Q: The site on this target, a DUF3168 domain-containing protein from Gammaproteobacteria, mixes aromatic and aliphatic side chains with an acidic loop and exposed backbone. How can a 70-residue minibinder cover the greasy parts while satisfying the polar groups?

The target is: MIQQLKETLSPLVDGRVFFQVLPEGKGHYPAIVIQFASITPNSALEDTDLDNYRVQLDVYAPQPQPLMVLRKKIEAQIVEAIPFAQRVNAVFGYEADVKLHRLVLELMISSDK

The starting binder is: SNLSAPTQRHLAFIREFFDLVANQGVPVSEEATRRNARNMFDRARAKGVSRRDLREVRKLLDRSVARVLQ

Predicted structure:
Amino acid sequence: MIQQLKETLSPLVDGRVFFQVLPEGKGHYPAIVIQFASITPNSALEDTDLDNYRVQLDVYAPQPQPLMVLRKKIEAQIVEAIPFAQRVNAVFGYEADVKLHRLVLELMISSDK
Amino acid sequence: SNLSAPTQRHLAFIREFFDLVANQGVPVSEEATRRNARNMFDRARAKGVSRRDLREVRKLLDRSVARVLQ
């Protein structure tokens, strides 16, 4: 499941897909970081089944325009390649300490098919 | 195995995630690693997984965190 997600996303960012952390130092962008998202208990979007996994994608770039393009490409690729992904939430931000724009995408992926 | 099918799938997810973290060849964040493990355990508990199955989830998470942070 997670390896398939990585392989699906890798072509969009020239293989710059990482887990948990964005590598420090001079990096090539855009890059995607995959992690298991924290889920608030009171969220109407919280899944009710252990088989539904909430996965967070953090997409980084030094300019905001590539993130706008990538959001649409990622959503299209998920629909095409991972038909059990049901919901995507998107939040844009900026990480001043590293001077990077960040797009946070949340996926709900069911293992039941 | 005597684990429920949802628990077996959750254990497989945990193994896959932490294997990918351990093998990606970049420095790890202890804070992020422990946070992810805590969230995965709390999710299983909140979904009412049996005490026996929760014990297996705890064991795997402890081993996974130790492996990543060594």
């Amino acid at each position: 499941m997670i390896q398939q997600l990585k392989e699906t996303l890798s072509p969009l960012v020239d293989g710059r897909v990482f887990f948990q952390v964005l590598p420090e130092g001079k990096g090539h962008y855009p890059a995607i970081v995959i992690q298991f998202a924290s889920i608030t208990p009171n969220s109407a979007l919280e899944d009710t089944d252990l088989d539904n996994y909430r996965v967070q994608l953090d997409v980084y770039a030094p300019q905001p325009q590539p993130l706008m393009v990538l959001r649409k490409k990622i959503e299209a690729q998920i629909v095409e390649a991972i038909p059990f992904a049901q919901r995507v939430n998107a939040v844009f931000g900026y990480e001043a300490d590293v001077k990077l724009h960040r797009l946070v995408l949340e996926l709900m992926i069911s293992s039941d098919k | 195995s005597n684990l429920s099918a949802p628990t077996q799938r959750h254990l497989a997810f945990i193994r896959e995630f932490f294997d990918l973290v351990a093998n990606q060849g970049v420095p790890v964040s202890e804070e992020a690693t422990r946070r992810n493990a805590r969230n995965m355990f709390d999710r299983a508990r909140a979904k009412g997984v049996s005490r026996r199955d929760l014990r297996e989830v705890r064991k795997l998470l402890d081993r996974s965190v130790a492996r990543v942070l060594q």

A: It lays two helices across the site, with F13, F17 and L20 of the first and M40 of the second against hydrophobic target residues. All structures and outcomes here come from computation, not from measurement.

Q: What does R9Y do, in the binder's first helix?

A: Computed binding is about unchanged, so the edit is not kept. Arginine forms a salt bridge with target D51, whereas tyrosine lies against target M1, D51, Y53 and S111. The broader packing may repay the lost charge pair.

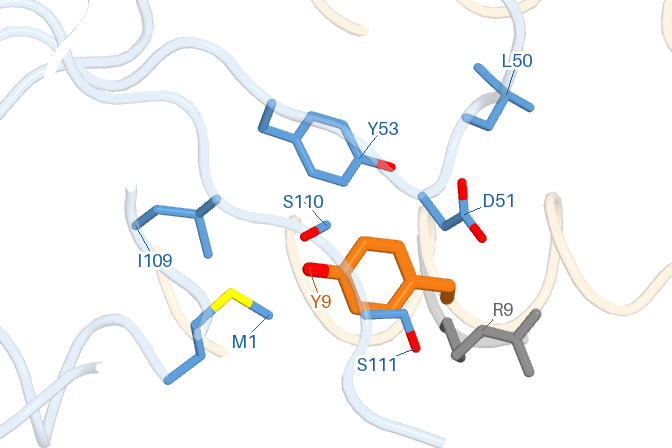
R9Y near target M1, D51, Y53 and S111, with the old side chain gray, the new one orange and target residues blue. Throughout, dashed lines are the polar contacts of just the one model drawn; some don't hold up in repeat predictions, and the text doesn't count them.

Q: And L20I in the first helix, with A44L in the second?

A: This design is predicted to bind more weakly than the start. L20 rests on target I2, Q3 and F19, while A44 only grazes target L50. The variant cannot be placed reliably, so poor fit of either new side chain is only a guess.

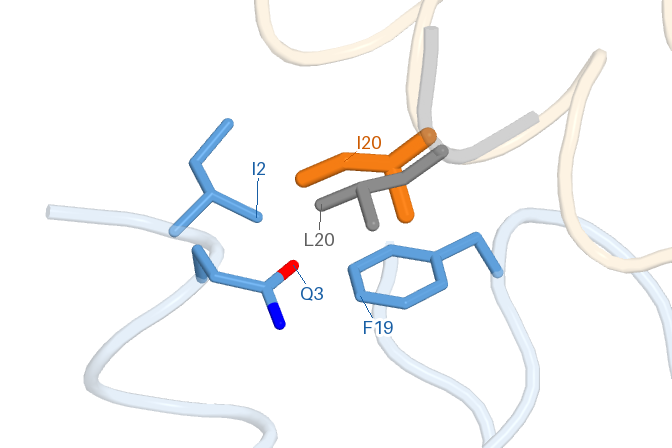
L20I beside target I2, Q3 and F19.

Q: How about T33L and K47H, both in the second helix?

A: Predicted affinity is lower. T33 hydrogen-bonds to target Q20, and K47 bonds to the backbone of target D47 while touching target L50. The new arrangement is uncertain, but leucine has no hydroxyl and histidine has less reach than lysine, and either could matter.

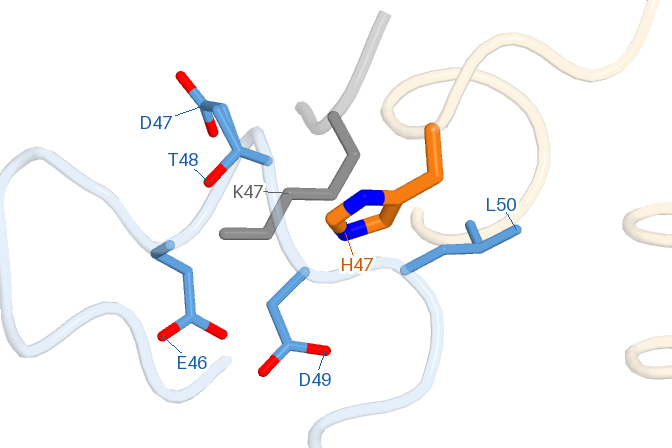
K47H beside the target loop from E46 to L50.

Q: What happens with R9Q and T33W?

A: Computed binding goes down. The edits remove the charge that pairs with target D51 and the hydroxyl that bonds to target Q20. No dependable pose emerges to show which loss counts.

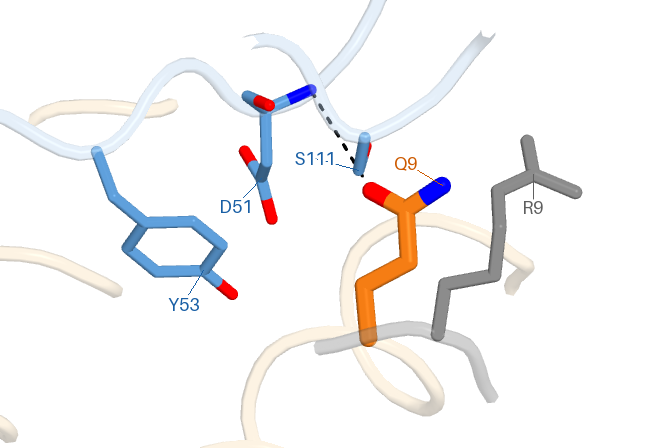
R9Q near target D51, Y53 and S111.

Q: What about Q24V, late in the first helix, with T33H?

A: The modelled interface deteriorates sharply. Q24 lies against target F19 and hydrogen-bonds to its backbone, a bond valine's side chain cannot make. Histidine may also disturb the link to target Q20, though the variant's placement is unresolved.

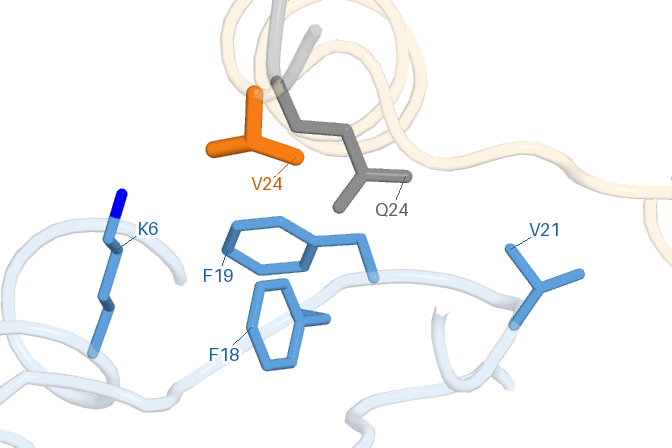
Q24V, with the variant laid onto the earlier pose, near target K6, F18, F19 and V21.

Q: And N39Y, in the second helix?

A: It is predicted to bind more tightly and becomes the best design so far. Asparagine touches target F36 and S38, and tyrosine just F36, but binder F17 gains contact with target F19, Q20 and F36. The benefit may come from how the binder settles as a whole.

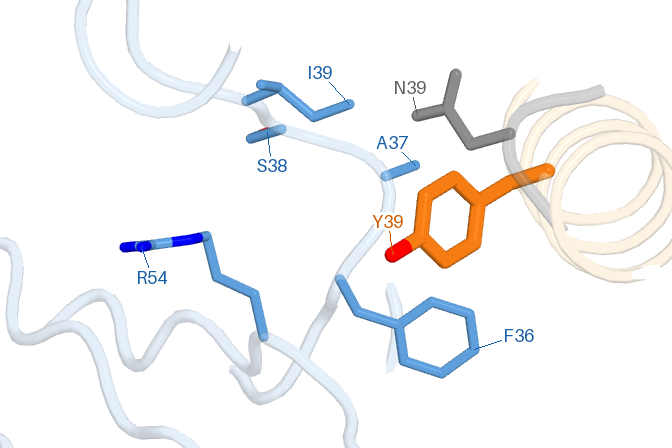
N39Y near target F36, A37, S38, I39 and R54.

Q: With Y39 in place, what do R9H and H10E do in the first helix?

A: Predicted affinity is much lower. Position 9 trades its salt bridge with target D51 for a hydrogen bond to target Y53. H10 touches target L50 and bonds to Y53, whereas E10 finds no lasting partner. Removing positive charge and adding negative charge probably suits the acidic loop poorly.

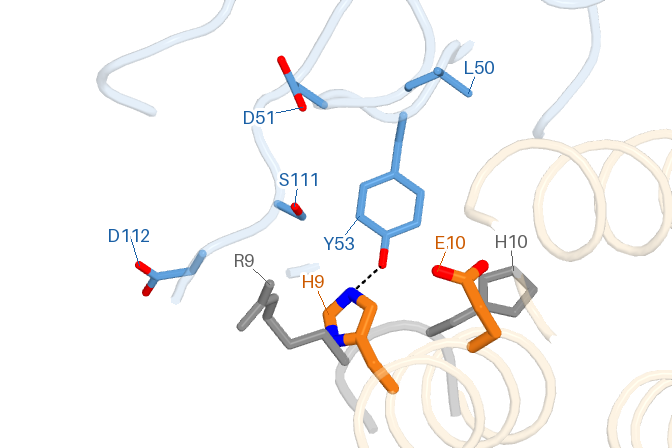
R9H and H10E near target L50, D51, Y53 and D112.

Q: How do V26A and S29V fare, in the loop between those helices?

A: Computed binding goes down steeply. V26 covers target F18 and P23, and S29 touches target V21. Alanine may leave a gap, or valine may crowd the loop, but the prediction offers no trustworthy structure to decide.

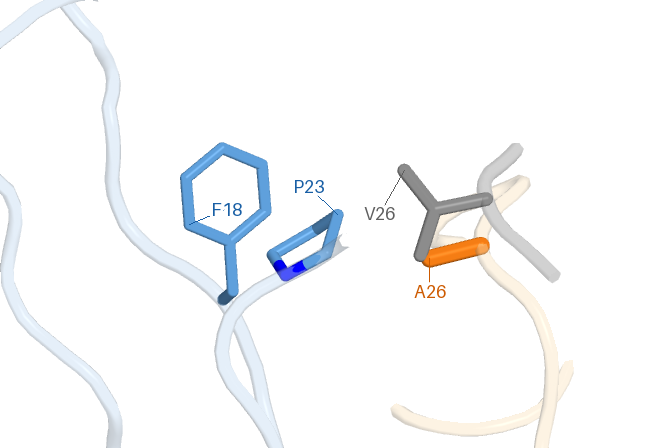
V26A beside target F18 and P23.

Q: What does Y39E do?

A: Predicted affinity is about level, and Y39 stays. Glutamate touches target S38 instead of F36, and binder F17 loses its contacts with target F19 and Q20. Neither the ring nor those contacts seem essential, so the contacts do not fully explain the earlier gain over asparagine.

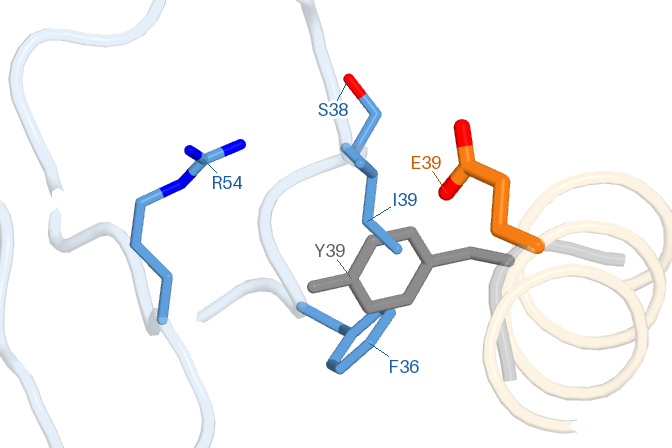
Y39E near target F36, S38, I39 and R54.

Q: And R9N with E16I, both in the first helix?

A: This design is predicted to bind far more weakly, and its position on the target is unclear. E16 hydrogen-bonds to the backbone of target M1, I2 and Q3, which isoleucine's side chain cannot do. R9N also removes the charge facing target D51.

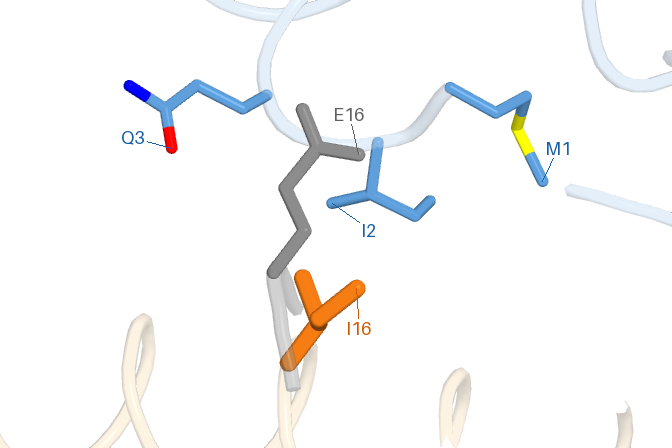
E16I beside target M1, I2 and Q3.

Q: What about E16V alone?

A: Computed binding goes down heavily, again without a settled pose. This isolates position 16. The start of a helix exposes backbone NH groups and carries a partial positive charge, so glutamate probably caps the target's first helix in a way valine cannot.

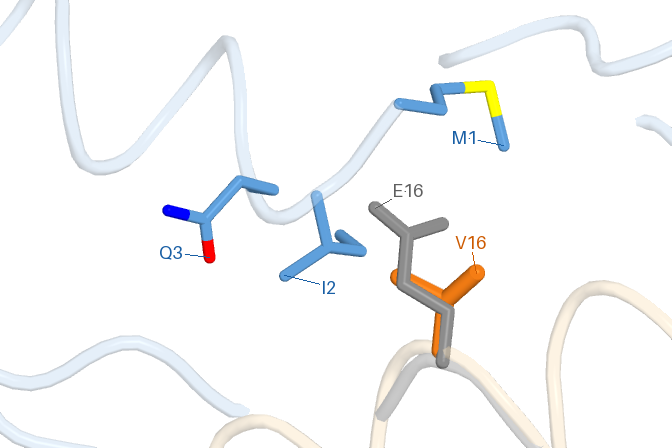
E16V, with the variant laid onto the earlier pose, beside target M1, I2 and Q3.

Q: What comes of H10F in the first helix and R43Y in the second?

A: The modelled interface improves greatly, making this the best design so far. F10 gives up histidine's hydrogen bond to target Y53, but keeps its packing on target L50 and Y53 and adds F36. R43 bonds to the backbone of target D49, L50 and N52. Y43 retains the N52 bond and nestles against target F36, L50, N52 and Y53. The rings plausibly fill one hydrophobic patch together, though neither can be credited alone.

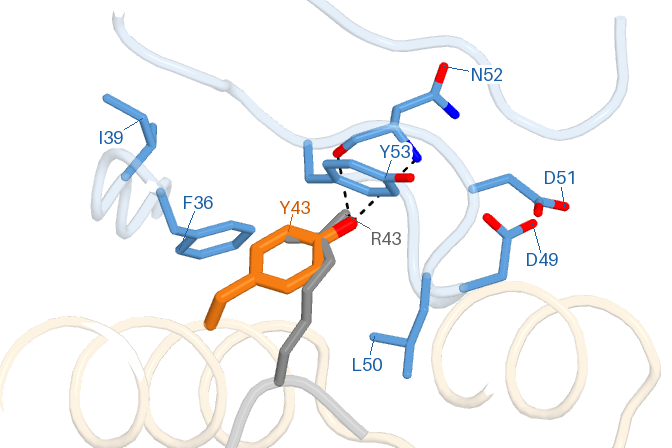
R43Y near target F36, L50, N52 and Y53.

Q: From that design, what about F18L and Q24K in the first helix?

A: Predicted affinity is far lower, and the binder docks differently. Binder F18 only brushes target Q20, and L18 has no consistent contact. K24 lacks glutamine's bond to the target F19 backbone and merely skims target R71 and R87. Losing that bond may help unseat the binder.

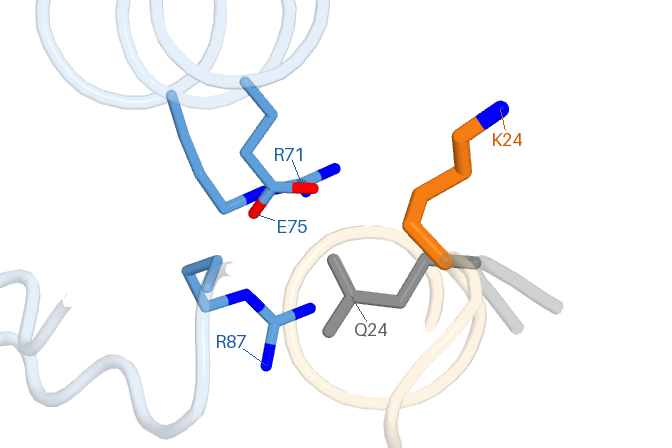
Q24K, with the old binder laid onto the new pose, near target R71, E75 and R87.

Q: And S29G in the loop, with A44Q in the second helix?

A: The modelled interface deteriorates badly, leaving no credible placement. S29 lightly touches target Q20 and V21, and A44 now sits against target L50. Glycine may loosen the loop, or glutamine may be too large and polar beside that leucine.

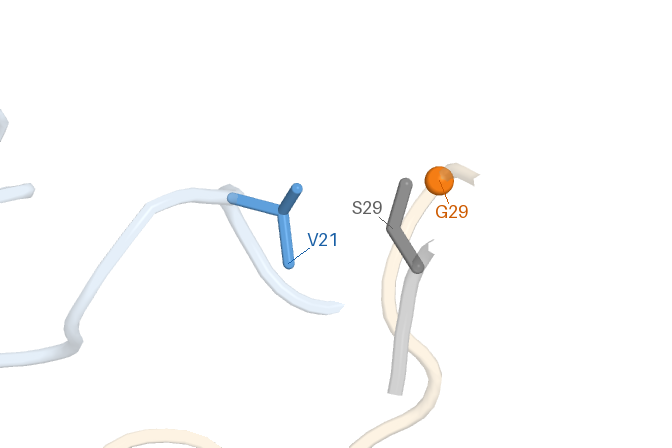
S29G beside target V21.

Q: What do T33V and N36Q do in the second helix?

A: Computed binding goes down. Q36 preserves asparagine's bond to the target F36 backbone and adds packing on target Q20 and F36. V33 loses threonine's hydrogen bond to target Q20, and binder F17 loses contact with target F19 and Q20. Those losses may outweigh the added packing.

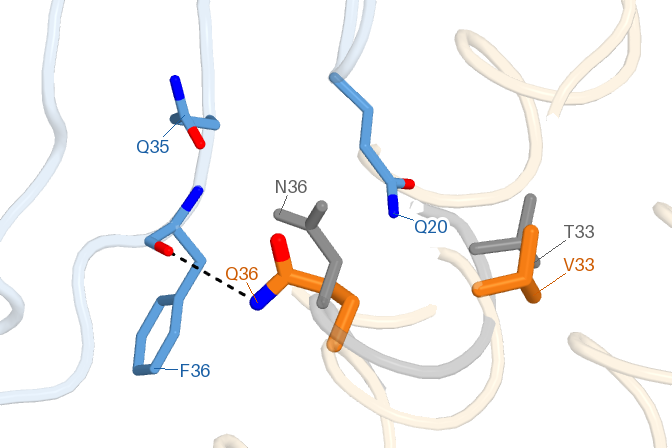
N36Q and T33V near target Q20, Q35 and F36.

Q: How about K47A in the second helix, with V49F in the loop after it?

A: Predicted affinity is higher, and both edits carry forward. A47 gives up lysine's bond to the target D47 backbone but still touches target L50, as both valine and phenylalanine do from position 49. More nonpolar cover for that leucine may help, though the edits' shares are unknown.

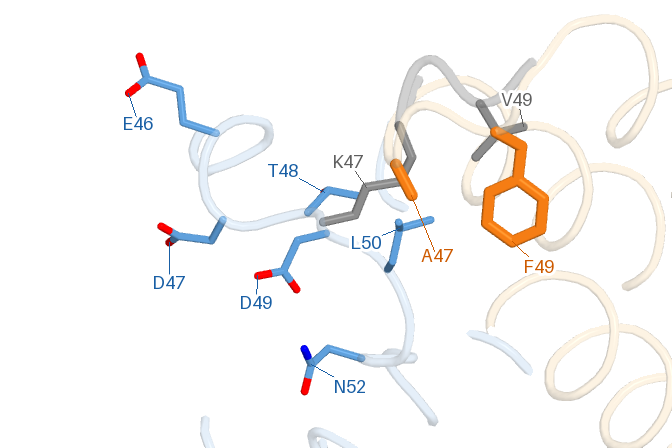
K47A and V49F near target D47, T48, L50 and N52.

Q: What happens with E16Q and Y43T?

A: The design is predicted to bind much more weakly, with no clear docking arrangement. Glutamine removes the charge at the start of the target's first helix. Threonine is probably too short to replace Y43, which by now contacts target F36, T48 and Y53 and bonds to the backbone of target D49, D51 and N52.

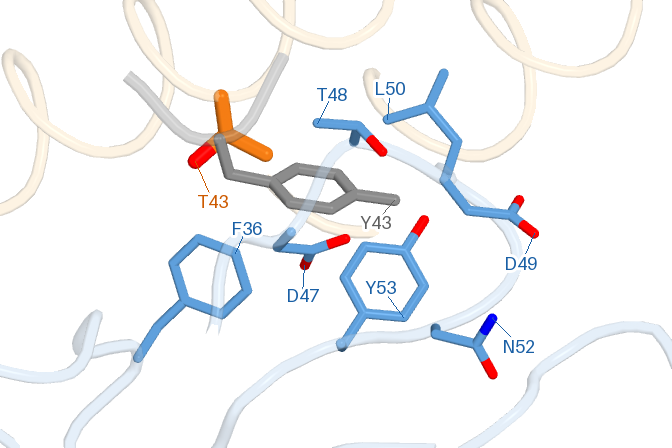
Y43T near target F36, T48, D49, N52 and Y53.

Q: And Y43P alone?

A: The modelled interface deteriorates severely. Proline loses tyrosine's packing and hydrogen bonds and scarcely reaches target S38. The binder slides, with its P6 moving from target L50 and D51 to P41. Both the missing ring and proline's tendency to break helices could contribute.

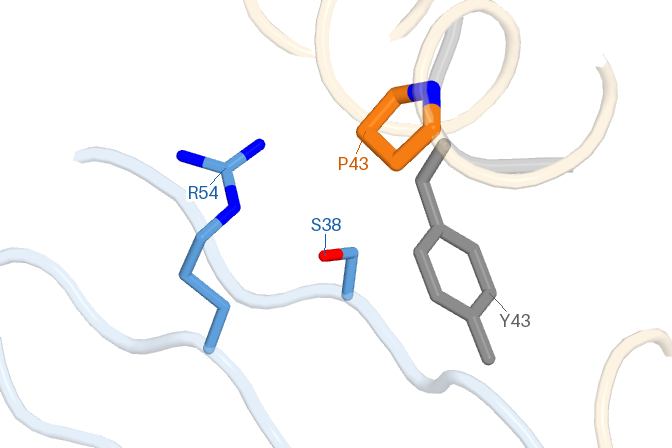
Y43P, with the old binder laid onto the new pose, near target S38 and R54.

Q: Which design is best overall?

A: The one carrying H10F, N39Y, R43Y, K47A and V49F. It is predicted to bind far more tightly than the start, and its interface is modelled with confidence.

Its sequence is: SNLSAPTQRFLAFIREFFDLVANQGVPVSEEATRRNARYMFDYARAAGFSRRDLREVRKLLDRSVARVLQ

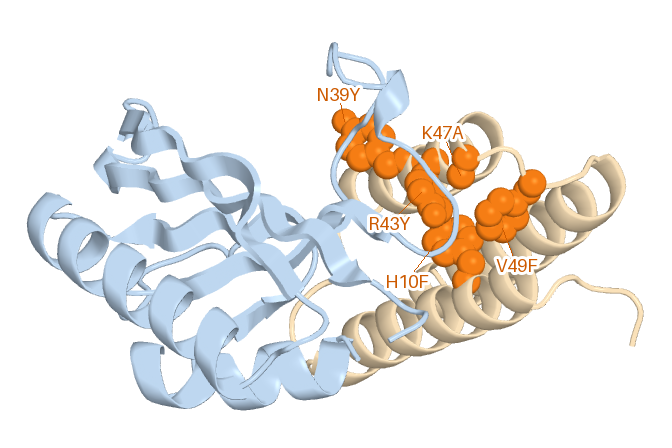
The final complex, with the target pale blue, the binder pale orange and side chains that differ from the start as orange spheres.

Q: What does this target want from a binder?

A: The predictions favor an aromatic core, with binder F10, F13 and Y43 against target F36 and Y53, and the tyrosine also bonding to the target's loop backbone. Nearby, they favor nonpolar cover for target L50, supplied by A47 and F49 together.

Around that core they favor polar anchors, most clearly glutamate at binder position 16, facing the target's N-terminal backbone. Q24, T33, the hydrophobic L20 and the loop residues V26 and S29 also look worth keeping, although that evidence comes only from paired edits. Position 9 accepts arginine or tyrosine, and position 39 tyrosine or glutamate. The predictions argue against a hydrophobic residue at 16 or proline at 43 and, less certainly, against a short side chain at 43 or added negative charge beside the target's acidic loop.